# Editing a minibinder against superoxide dismutase

The target was superoxide dismutase from fabids.

Target sequence: MSTLKAVALITGDSSTIRGSLQFVQDSNGPTQVKGRITGLSPGLHGFHIHSLGDTTNGCNSTGPHFNPLKKDHGAPSDKERHAGDLGNIVAGPDGVAEVSIKDWQIPLSGPNSILGRAVVVHADPDDLGRGKKTIY

Starting binder: DENDLIGIIAEAKEEGYTYKLEYVEKDGYYYITYTRTPDGEFIPPRSATKKFKNKKEGKKAYKILKKLLKELQ

A model of the two together, with the target as the first chain:
Amino acid sequence: MSTLKAVALITGDSSTIRGSLQFVQDSNGPTQVKGRITGLSPGLHGFHIHSLGDTTNGCNSTGPHFNPLKKDHGAPSDKERHAGDLGNIVAGPDGVAEVSIKDWQIPLSGPNSILGRAVVVHADPDDLGRGKKTIY
Amino acid sequence: DENDLIGIIAEAKEEGYTYKLEYVEKDGYYYITYTRTPDGEFIPPRSATKKFKNKKEGKKAYKILKKLLKELQ
């Protein structure tokens, strides 16, 4: 089995390039996601894989979080999570996030491959499943 | 969200697949399209598209993405 690799060029609302991500998956291993993203407000930013790679209307055209197992939104460490729920990345005071994530639910091959989908860095923090599950 | 940052997820080489990265100018907009097609079986291709409002930004992004894909392999 060979190592699989992918990239995403990260752009903002004005099409300004804000960085890139590299995805690496060794045989029988998780996918590692690494990169450097700039121009972020300091603090937490939701980090997700969305189902569709159509970014022609920004995030709105990319569909929901990638969720092939039909689970509820959660944190990456939760049993109940979307496959695309990669938590938060952290931007420092200089607006730079150094991304380093390892995850088992975002493969680069097979029917659940993330190739041809979208990766989104949200302006706001991910609530890790707490806000969307409030009681009635 | 208008302030969200977004990228399409692409690769240069995957055994059993054919990929194509295209730059297209259409109706005053500029597009980069990545298409991933399984070899030898009827399975629909999966496409990802980025849209740019000006040519300079579209061509710059296309050049950079091609370079990144080339550097993977």

All structures and binding effects here were predicted by computation, and experiments might show otherwise.

## Round 1: Glu2Asp and Arg46Ala

The binder was altered by Glu2Asp and Arg46Ala, and its predicted grip on the target loosened. Arg46, on the binder's fourth strand, had hydrogen-bonded to the backbone of target Ser113 and Leu115 and lain against Gly116 and Arg117. Alanine removed a like-charge pairing with target Arg117, but only grazed Leu115 and Gly116.

Binder position 2, in a loop, brushed target Asp13 with either acid. Losing the arginine's reach was therefore the likelier cause, although neither edit was tested alone. The starting design remained the baseline.

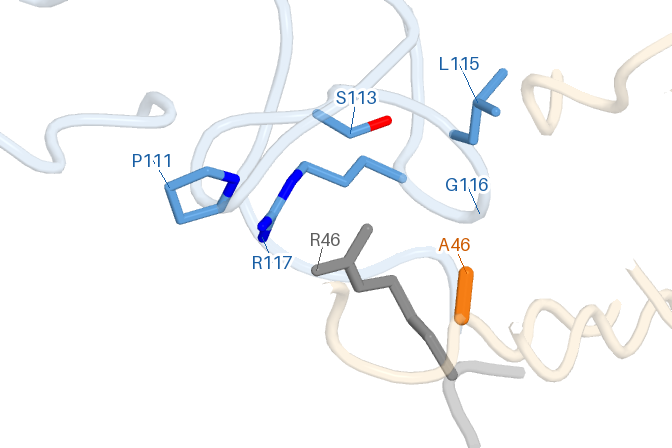
Arg46Ala, with the old side chain in gray, the new one in orange, and target residues including Ser113, Leu115, Gly116 and Arg117 in blue. Dashes in these pictures mark polar contacts in a single prediction; some don't hold up in repeat predictions, and the text doesn't count them.

## Round 2: Glu2Met

Glu2Met seemed to leave predicted affinity about where it was. Methionine, like glutamate, made only glancing contact with target Asp13. Removing the negative charge brought no evident benefit, and the hydrophobic replacement found nothing to settle against. The edit was dropped.

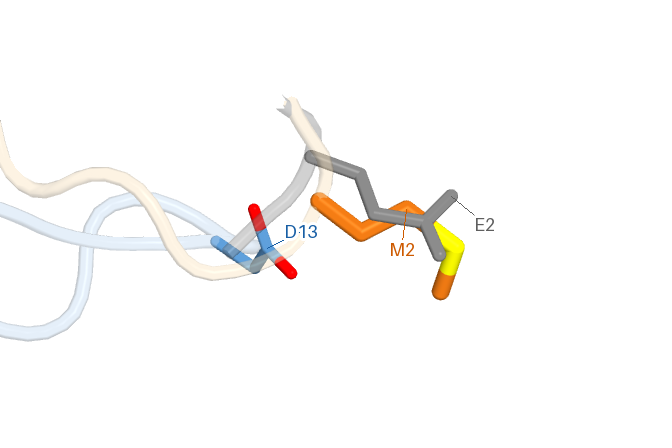
Glu2Met beside target Asp13.

## Round 3: Glu2Tyr and Glu14Tyr

With Glu2Tyr and Glu14Tyr, the modelled interface bound much as before. Both glutamates sat in binder loops, with Glu2 skimming target Asp13 and Glu14 skimming target Leu108, Ser109 and Leu115. The rings made fuller contact, Tyr2 with target Leu40 and Ser41, and Tyr14 with target Leu4.

Binder Asn3 also gained a hydrogen bond to target Asp13, while binder Glu11 came away from target Ala6. These changes added up to no clear advantage, and the baseline stood.

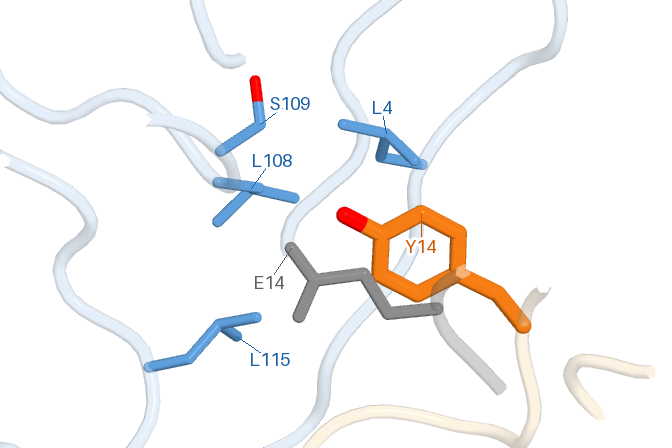
Glu14Tyr with target Leu4, Leu108, Ser109 and Leu115.

## Round 4: Glu2Phe

Against the baseline, Glu2Phe roughly tied on predicted affinity. The ring exchanged the glancing contact with target Asp13 for a seat against target Leu40, and binder Asn3 again hydrogen-bonded to that aspartate. Binder Arg46 no longer rested against target Arg117. An aromatic residue could evidently reach a hydrophobic partner from this loop without a net gain, and the edit was not kept.

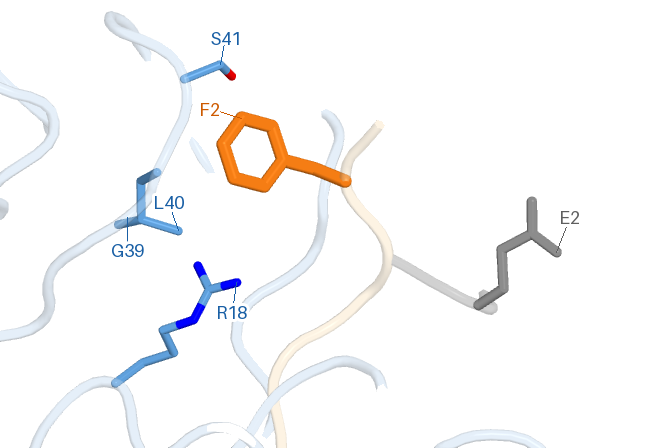
Glu2Phe near target Arg18, Gly39, Leu40 and Ser41, with the old binder superimposed on the new pose.

## Round 5: Asp1Asn and Ile6Val

Introducing Asp1Asn and Ile6Val kept the binder's computed grip essentially as it was. At the binder's N-terminus, asparagine removed a negative charge close to target Asp124, but made only faint contact with that residue, Asn60 and Ala123.

On the binder's first strand, Val6 preserved isoleucine's backbone hydrogen bond with target Thr11 and its fit against target Thr55, Gly58, Cys59 and Val120. Isoleucine's extra carbon appeared dispensable. Neither edit went forward.

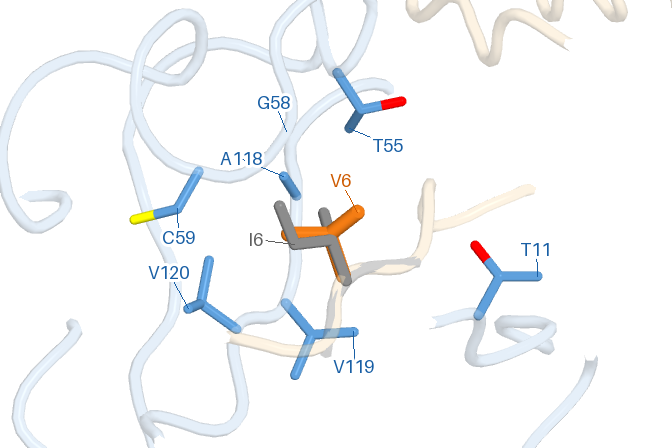
Ile6Val among target residues including Thr11, Thr55, Gly58, Cys59 and Val120.

## Round 6: Glu14His

Glu14His appeared to make little difference to predicted affinity. Histidine leaned against target Leu4, as tyrosine had, replacing glutamate's marginal contacts with target Leu108, Ser109 and Leu115. Elsewhere, binder Leu5 lost its packing against target Val121. Reaching target Leu4 had again brought no overall benefit, so the baseline was retained.

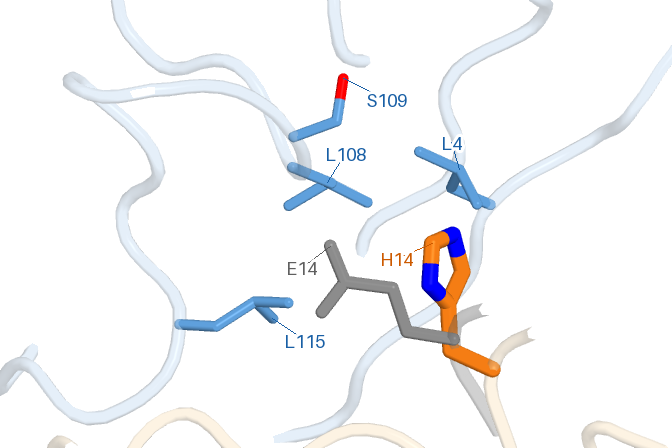
Glu14His with target Leu4, Leu108, Ser109 and Leu115.

## Round 7: Lys53Ser

The Lys53Ser variant was predicted to bind about as well as the baseline. Lys53, in the loop after the binder's fourth strand, had only just reached target Ser14 and Ser15, and serine still brushed the latter. The long, charged side chain had apparently contributed little to the interface. The edit was set aside.

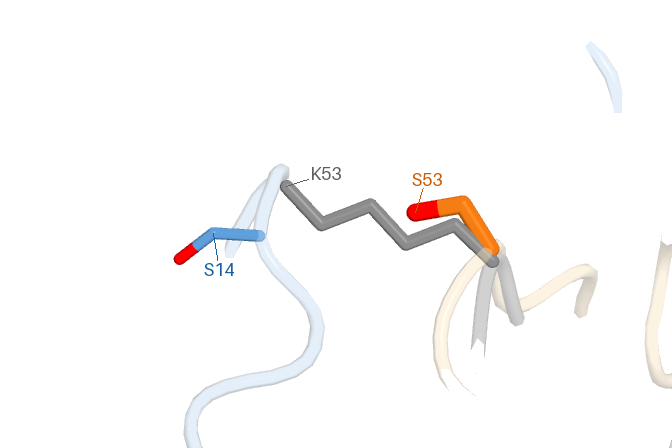
Lys53Ser near target Ser14.

## Round 8: Leu68Val and Leu69Gln

The variant carrying Leu68Val and Leu69Gln lost heavily to the baseline on predicted affinity. Both leucines lay on the binder's helix and pressed against target Val7. The shorter Val68 still reached it, but the polar Gln69 made no lasting target contact. Binder Leu72 also lost its hold on target Ala6 and Val7, and binder Leu5 its packing against target Val121.

The helix probably needed to keep this hydrophobic patch covered. The contacts pointed more toward Leu69Gln, but the pairing left each edit's share unknown. Both were rejected.

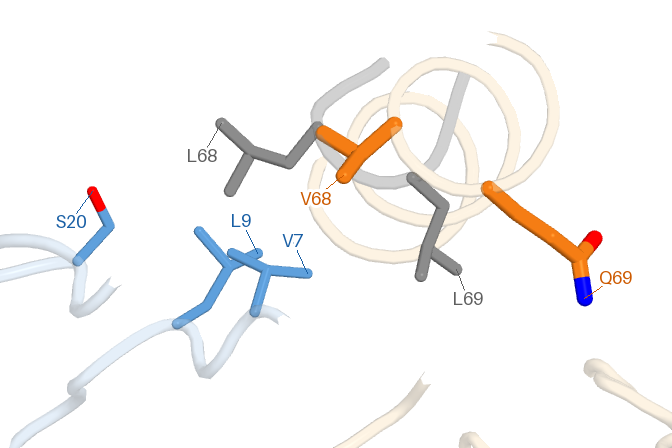
Leu68Val and Leu69Gln with target Val7, Leu9 and Ser20.

## Round 9: Ala10Lys

Changing the binder by Ala10Lys weakened its predicted grip. This first-strand position kept its backbone hydrogen bond with target Val7, but the neighbouring contacts shifted. Binder Ile8 came against target Thr55 and Gly116, while binder Ile9 lost contact with target Ala118.

A long, charged side chain may have been hard to accommodate where a methyl group had sat, though the contacts alone did not clearly explain the loss. Alanine stayed.

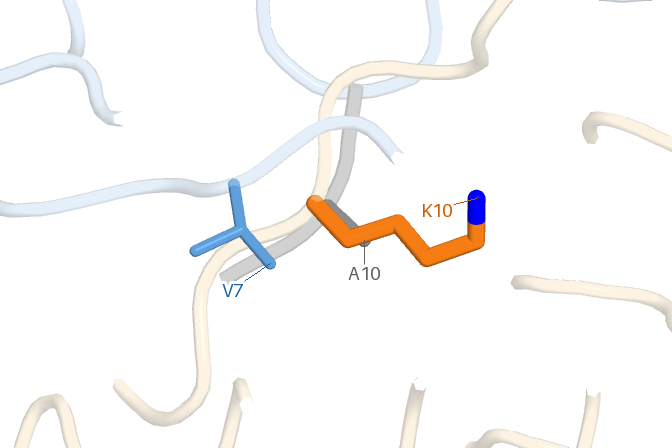
Ala10Lys beside target Val7.

## Round 10: Arg36Asp

Expected affinity seemed largely unmoved by Arg36Asp. Arginine, on the binder's third strand, had rested against target Leu115, which the shorter aspartate scarcely reached. Binder Glu11 and Tyr31 lost their respective contacts with target Ala6 and Thr56, and binder Arg46 lost its hydrogen bond to the backbone of target Ser113.

A new backbone hydrogen bond between binder Ala12 and target Lys5 may have offset those losses. The charge reversal was not carried forward.

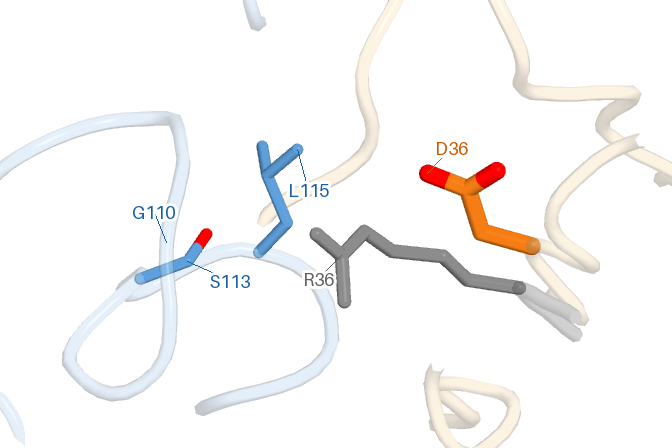
Arg36Asp with target Gly110, Ser113 and Leu115.

## Round 11: Ile6Leu

For Ile6Leu, the modelled interface bound no differently to speak of. Leucine kept the backbone pairing with target Thr11 and lay against the same target residues, Thr55, Gly58, Cys59 and Val120. Together with the valine result, this suggested that the site cared little about the exact shape of an aliphatic side chain. The baseline was unchanged.

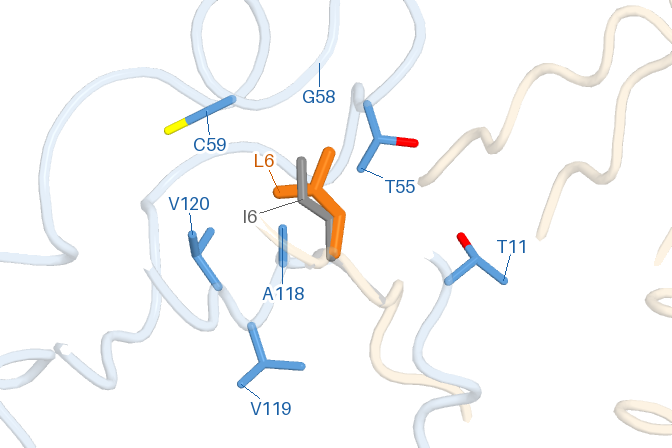
Ile6Leu among target residues including Thr11, Thr55, Gly58, Cys59 and Val120.

## Round 12: Ser47Thr

Ser47Thr came out about level with the baseline on computed affinity. At this position on the binder's fourth strand, serine and threonine both merely grazed target Gly53 and Gly116. The added methyl group gained no new partner, and serine was retained.

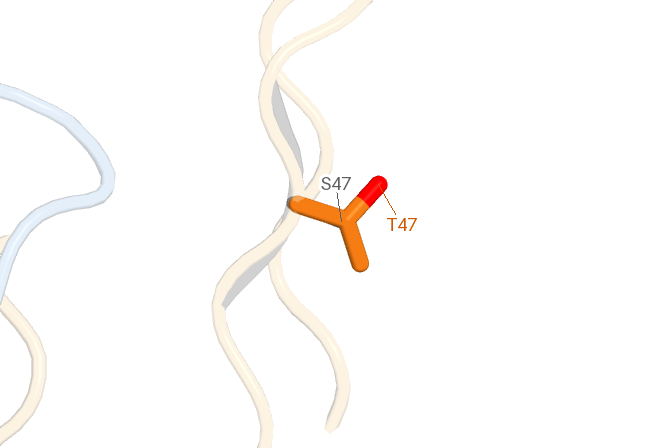
Ser47Thr, with no target residue near enough to be drawn.

## Round 13: Ile6Arg and Gly7Asn

The binder took on Ile6Arg and Gly7Asn, and its predicted grip stayed much the same. Arg6 kept isoleucine's packing partners and hydrogen-bonded to target Thr62, but lost the backbone pairing with target Thr11. Asn7 retained glycine's backbone bond to target Val119, nestled against target Leu9, Ile10 and Thr11, and hydrogen-bonded to that threonine's backbone and side chain.

Binder Lys50 and Phe52 also gained contacts with target Thr11, while binder Leu5 withdrew from target Thr11 and Leu40, and binder Ile9 from target Leu115. The strand seemed to have traded one set of interactions for a comparable one. Neither edit was kept.

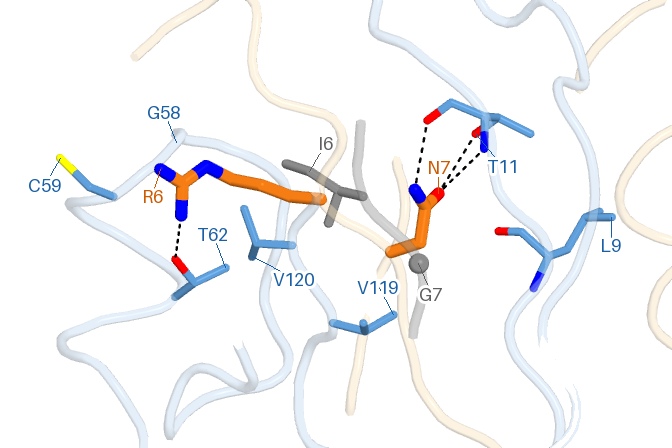
Ile6Arg and Gly7Asn with target residues including Leu9, Thr11, Thr62 and Val119.

## Round 14: Ile6His and Glu57Ile

Ile6His and Glu57Ile together appeared to leave predicted affinity higher. His6 kept the backbone bond with target Thr11 and the contacts with target Thr55 and Gly58, but gave up Cys59 and Val120. On the binder's helix, Ile57 settled against target Ser15, which glutamate had hardly reached. Binder Ala61 also met target Ile17, although binder Leu5 lost its packing against target Val121.

Replacing a charge with a hydrophobic side chain plausibly seated the helix better on this target loop. Neither edit was tried alone, however, so histidine may also have contributed. Both entered the new baseline.

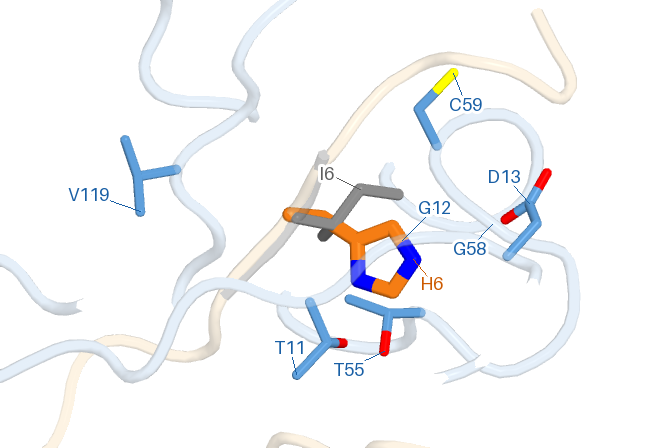
Ile6His with target residues including Thr11, Asp13, Thr55, Gly58 and Cys59.

## Round 15: Leu72Ile

With Leu72Ile, the interface was predicted to bind much like that of the new baseline. Near the end of the binder's helix, isoleucine preserved leucine's contacts with target Lys5, Ala6 and Val7 and added Gln22, while binder Ala61 slipped away from target Ile17. Either isomer seemed able to cover the patch, and leucine stayed.

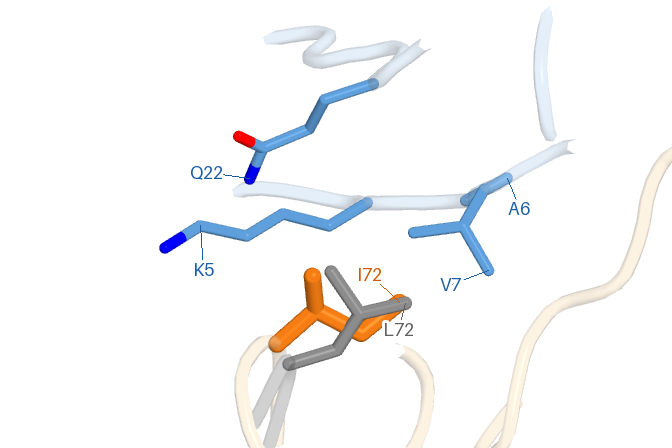
Leu72Ile with target Lys5, Ala6, Val7 and Gln22.

## Round 16: Glu11Thr

Against the baseline, Glu11Thr won on predicted affinity. In the loop just beyond the binder's first strand, threonine kept glutamate's contacts with target Ala6 and Leu115 and added a hydrogen bond to the backbone of target Lys5. Binder Glu14 also came to rest against target Leu115.

A short, uncharged side chain probably suited these nonpolar neighbours better than a carboxylate, while still offering a hydroxyl to the target backbone. The edit joined His6 and Ile57 in the baseline.

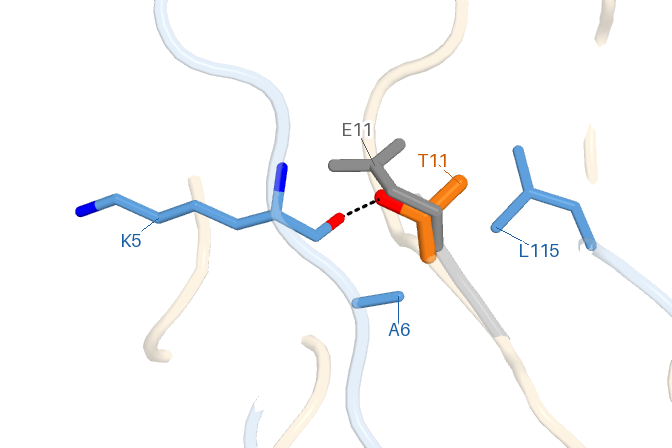
Glu11Thr with target Lys5, Ala6 and Leu115.

## Round 17: Leu5Trp and Ile9Glu

The binder was altered by Leu5Trp and Ile9Glu, and its modelled grip loosened sharply. Ile9, on its first strand, had occupied a largely hydrophobic pocket formed by target Phe23, Ile49, Ile114, Leu115, Arg117, Ala118 and Val119, with backbone bonds to target Gly116 and Arg117. Glutamate kept contact only with target Ala118 and Val119, hydrogen-bonding to their backbone, and the earlier pairing disappeared. Binder Ile64 also lost target Leu9.

Trp5 retained the backbone bond with target Val121 and contact with target Thr11 and Arg18, exchanging packing against Ile10 for Gly12, Leu40 and Val121. Putting a charge at the hydrophobic pocket was thus the likelier cause, although a cost from the bulky tryptophan could not be excluded. Both edits were discarded.

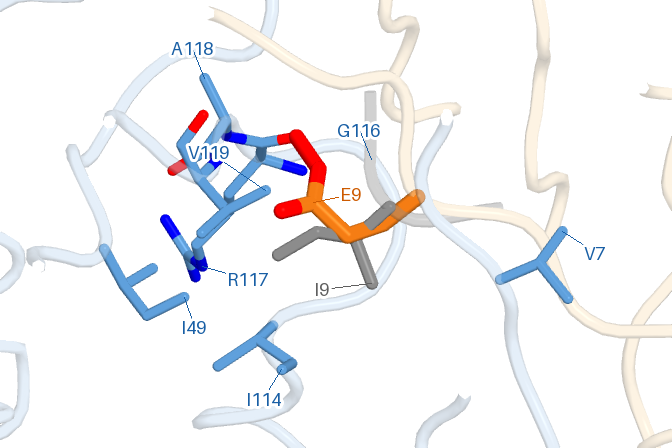
Ile9Glu among target residues including Ile49, Ile114, Gly116, Arg117, Ala118 and Val119.

## Round 18: Thr33Ile and Thr49Ile

Thr33Ile and Thr49Ile seemed to leave computed affinity near where it was. Position 33, on the binder's third strand, had no persistent target contact in either form. On the fourth strand, Ile49 preserved threonine's hydrogen bonds with target Gly53 and Thr55 and its contact with target Thr56. Those bonds came from the binder's backbone, which probably explained why the hydroxyl was expendable. Neither edit was adopted.

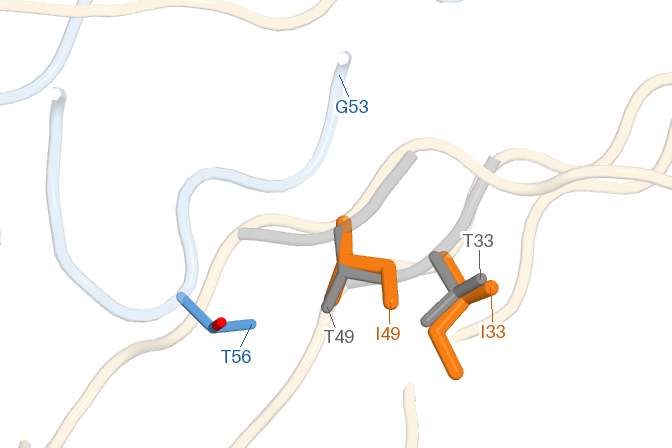
Thr49Ile and Thr33Ile with target Gly53 and Thr56.

## The final design and what the target wanted

The best design carried Ile6His, Glu11Thr and Glu57Ile. It was predicted to bind better than the start, and its interface was modelled with confidence. In that final model, binder His6 also hydrogen-bonded to target Asp13, and binder Ile57 lay against target Thr16 rather than Ser15.

Final binder: DENDLHGIIATAKEEGYTYKLEYVEKDGYYYITYTRTPDGEFIPPRSATKKFKNKKIGKKAYKILKKLLKELQ

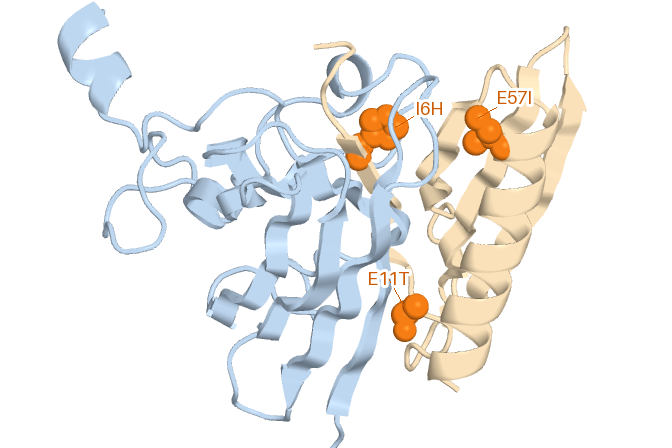
The whole final complex, with the target in pale blue, the binder in pale orange, and side chains that differ from the start as orange spheres.

The predictions favored a binder that paired its strands with the target's backbone, through binder positions 5, 6, 7, 9, 10 and 49, and backed that pairing with hydrophobic side chains. Chief among these appeared to be binder Ile9, in the pocket around target Phe23 and Ile49, and binder Leu68, Leu69 and Leu72 over target Val7, with isoleucine also serving at 72. The predicted gains came from a small hydrogen-bonding residue, threonine, at binder position 11, and from histidine at 6 combined with isoleucine at 57. Binder positions 2, 14, 36, 47 and 53 tolerated the substitutions tried without rewarding them.

The predictions also favored keeping binder Ala10 small and, less certainly, retaining binder Arg46, whose hydrogen bonds to the target were absent from the final model. Above all, they argued against polar or charged replacements at the hydrophobic anchors: the largest predicted losses came from paired edits that put glutamate at binder position 9 or glutamine at 69.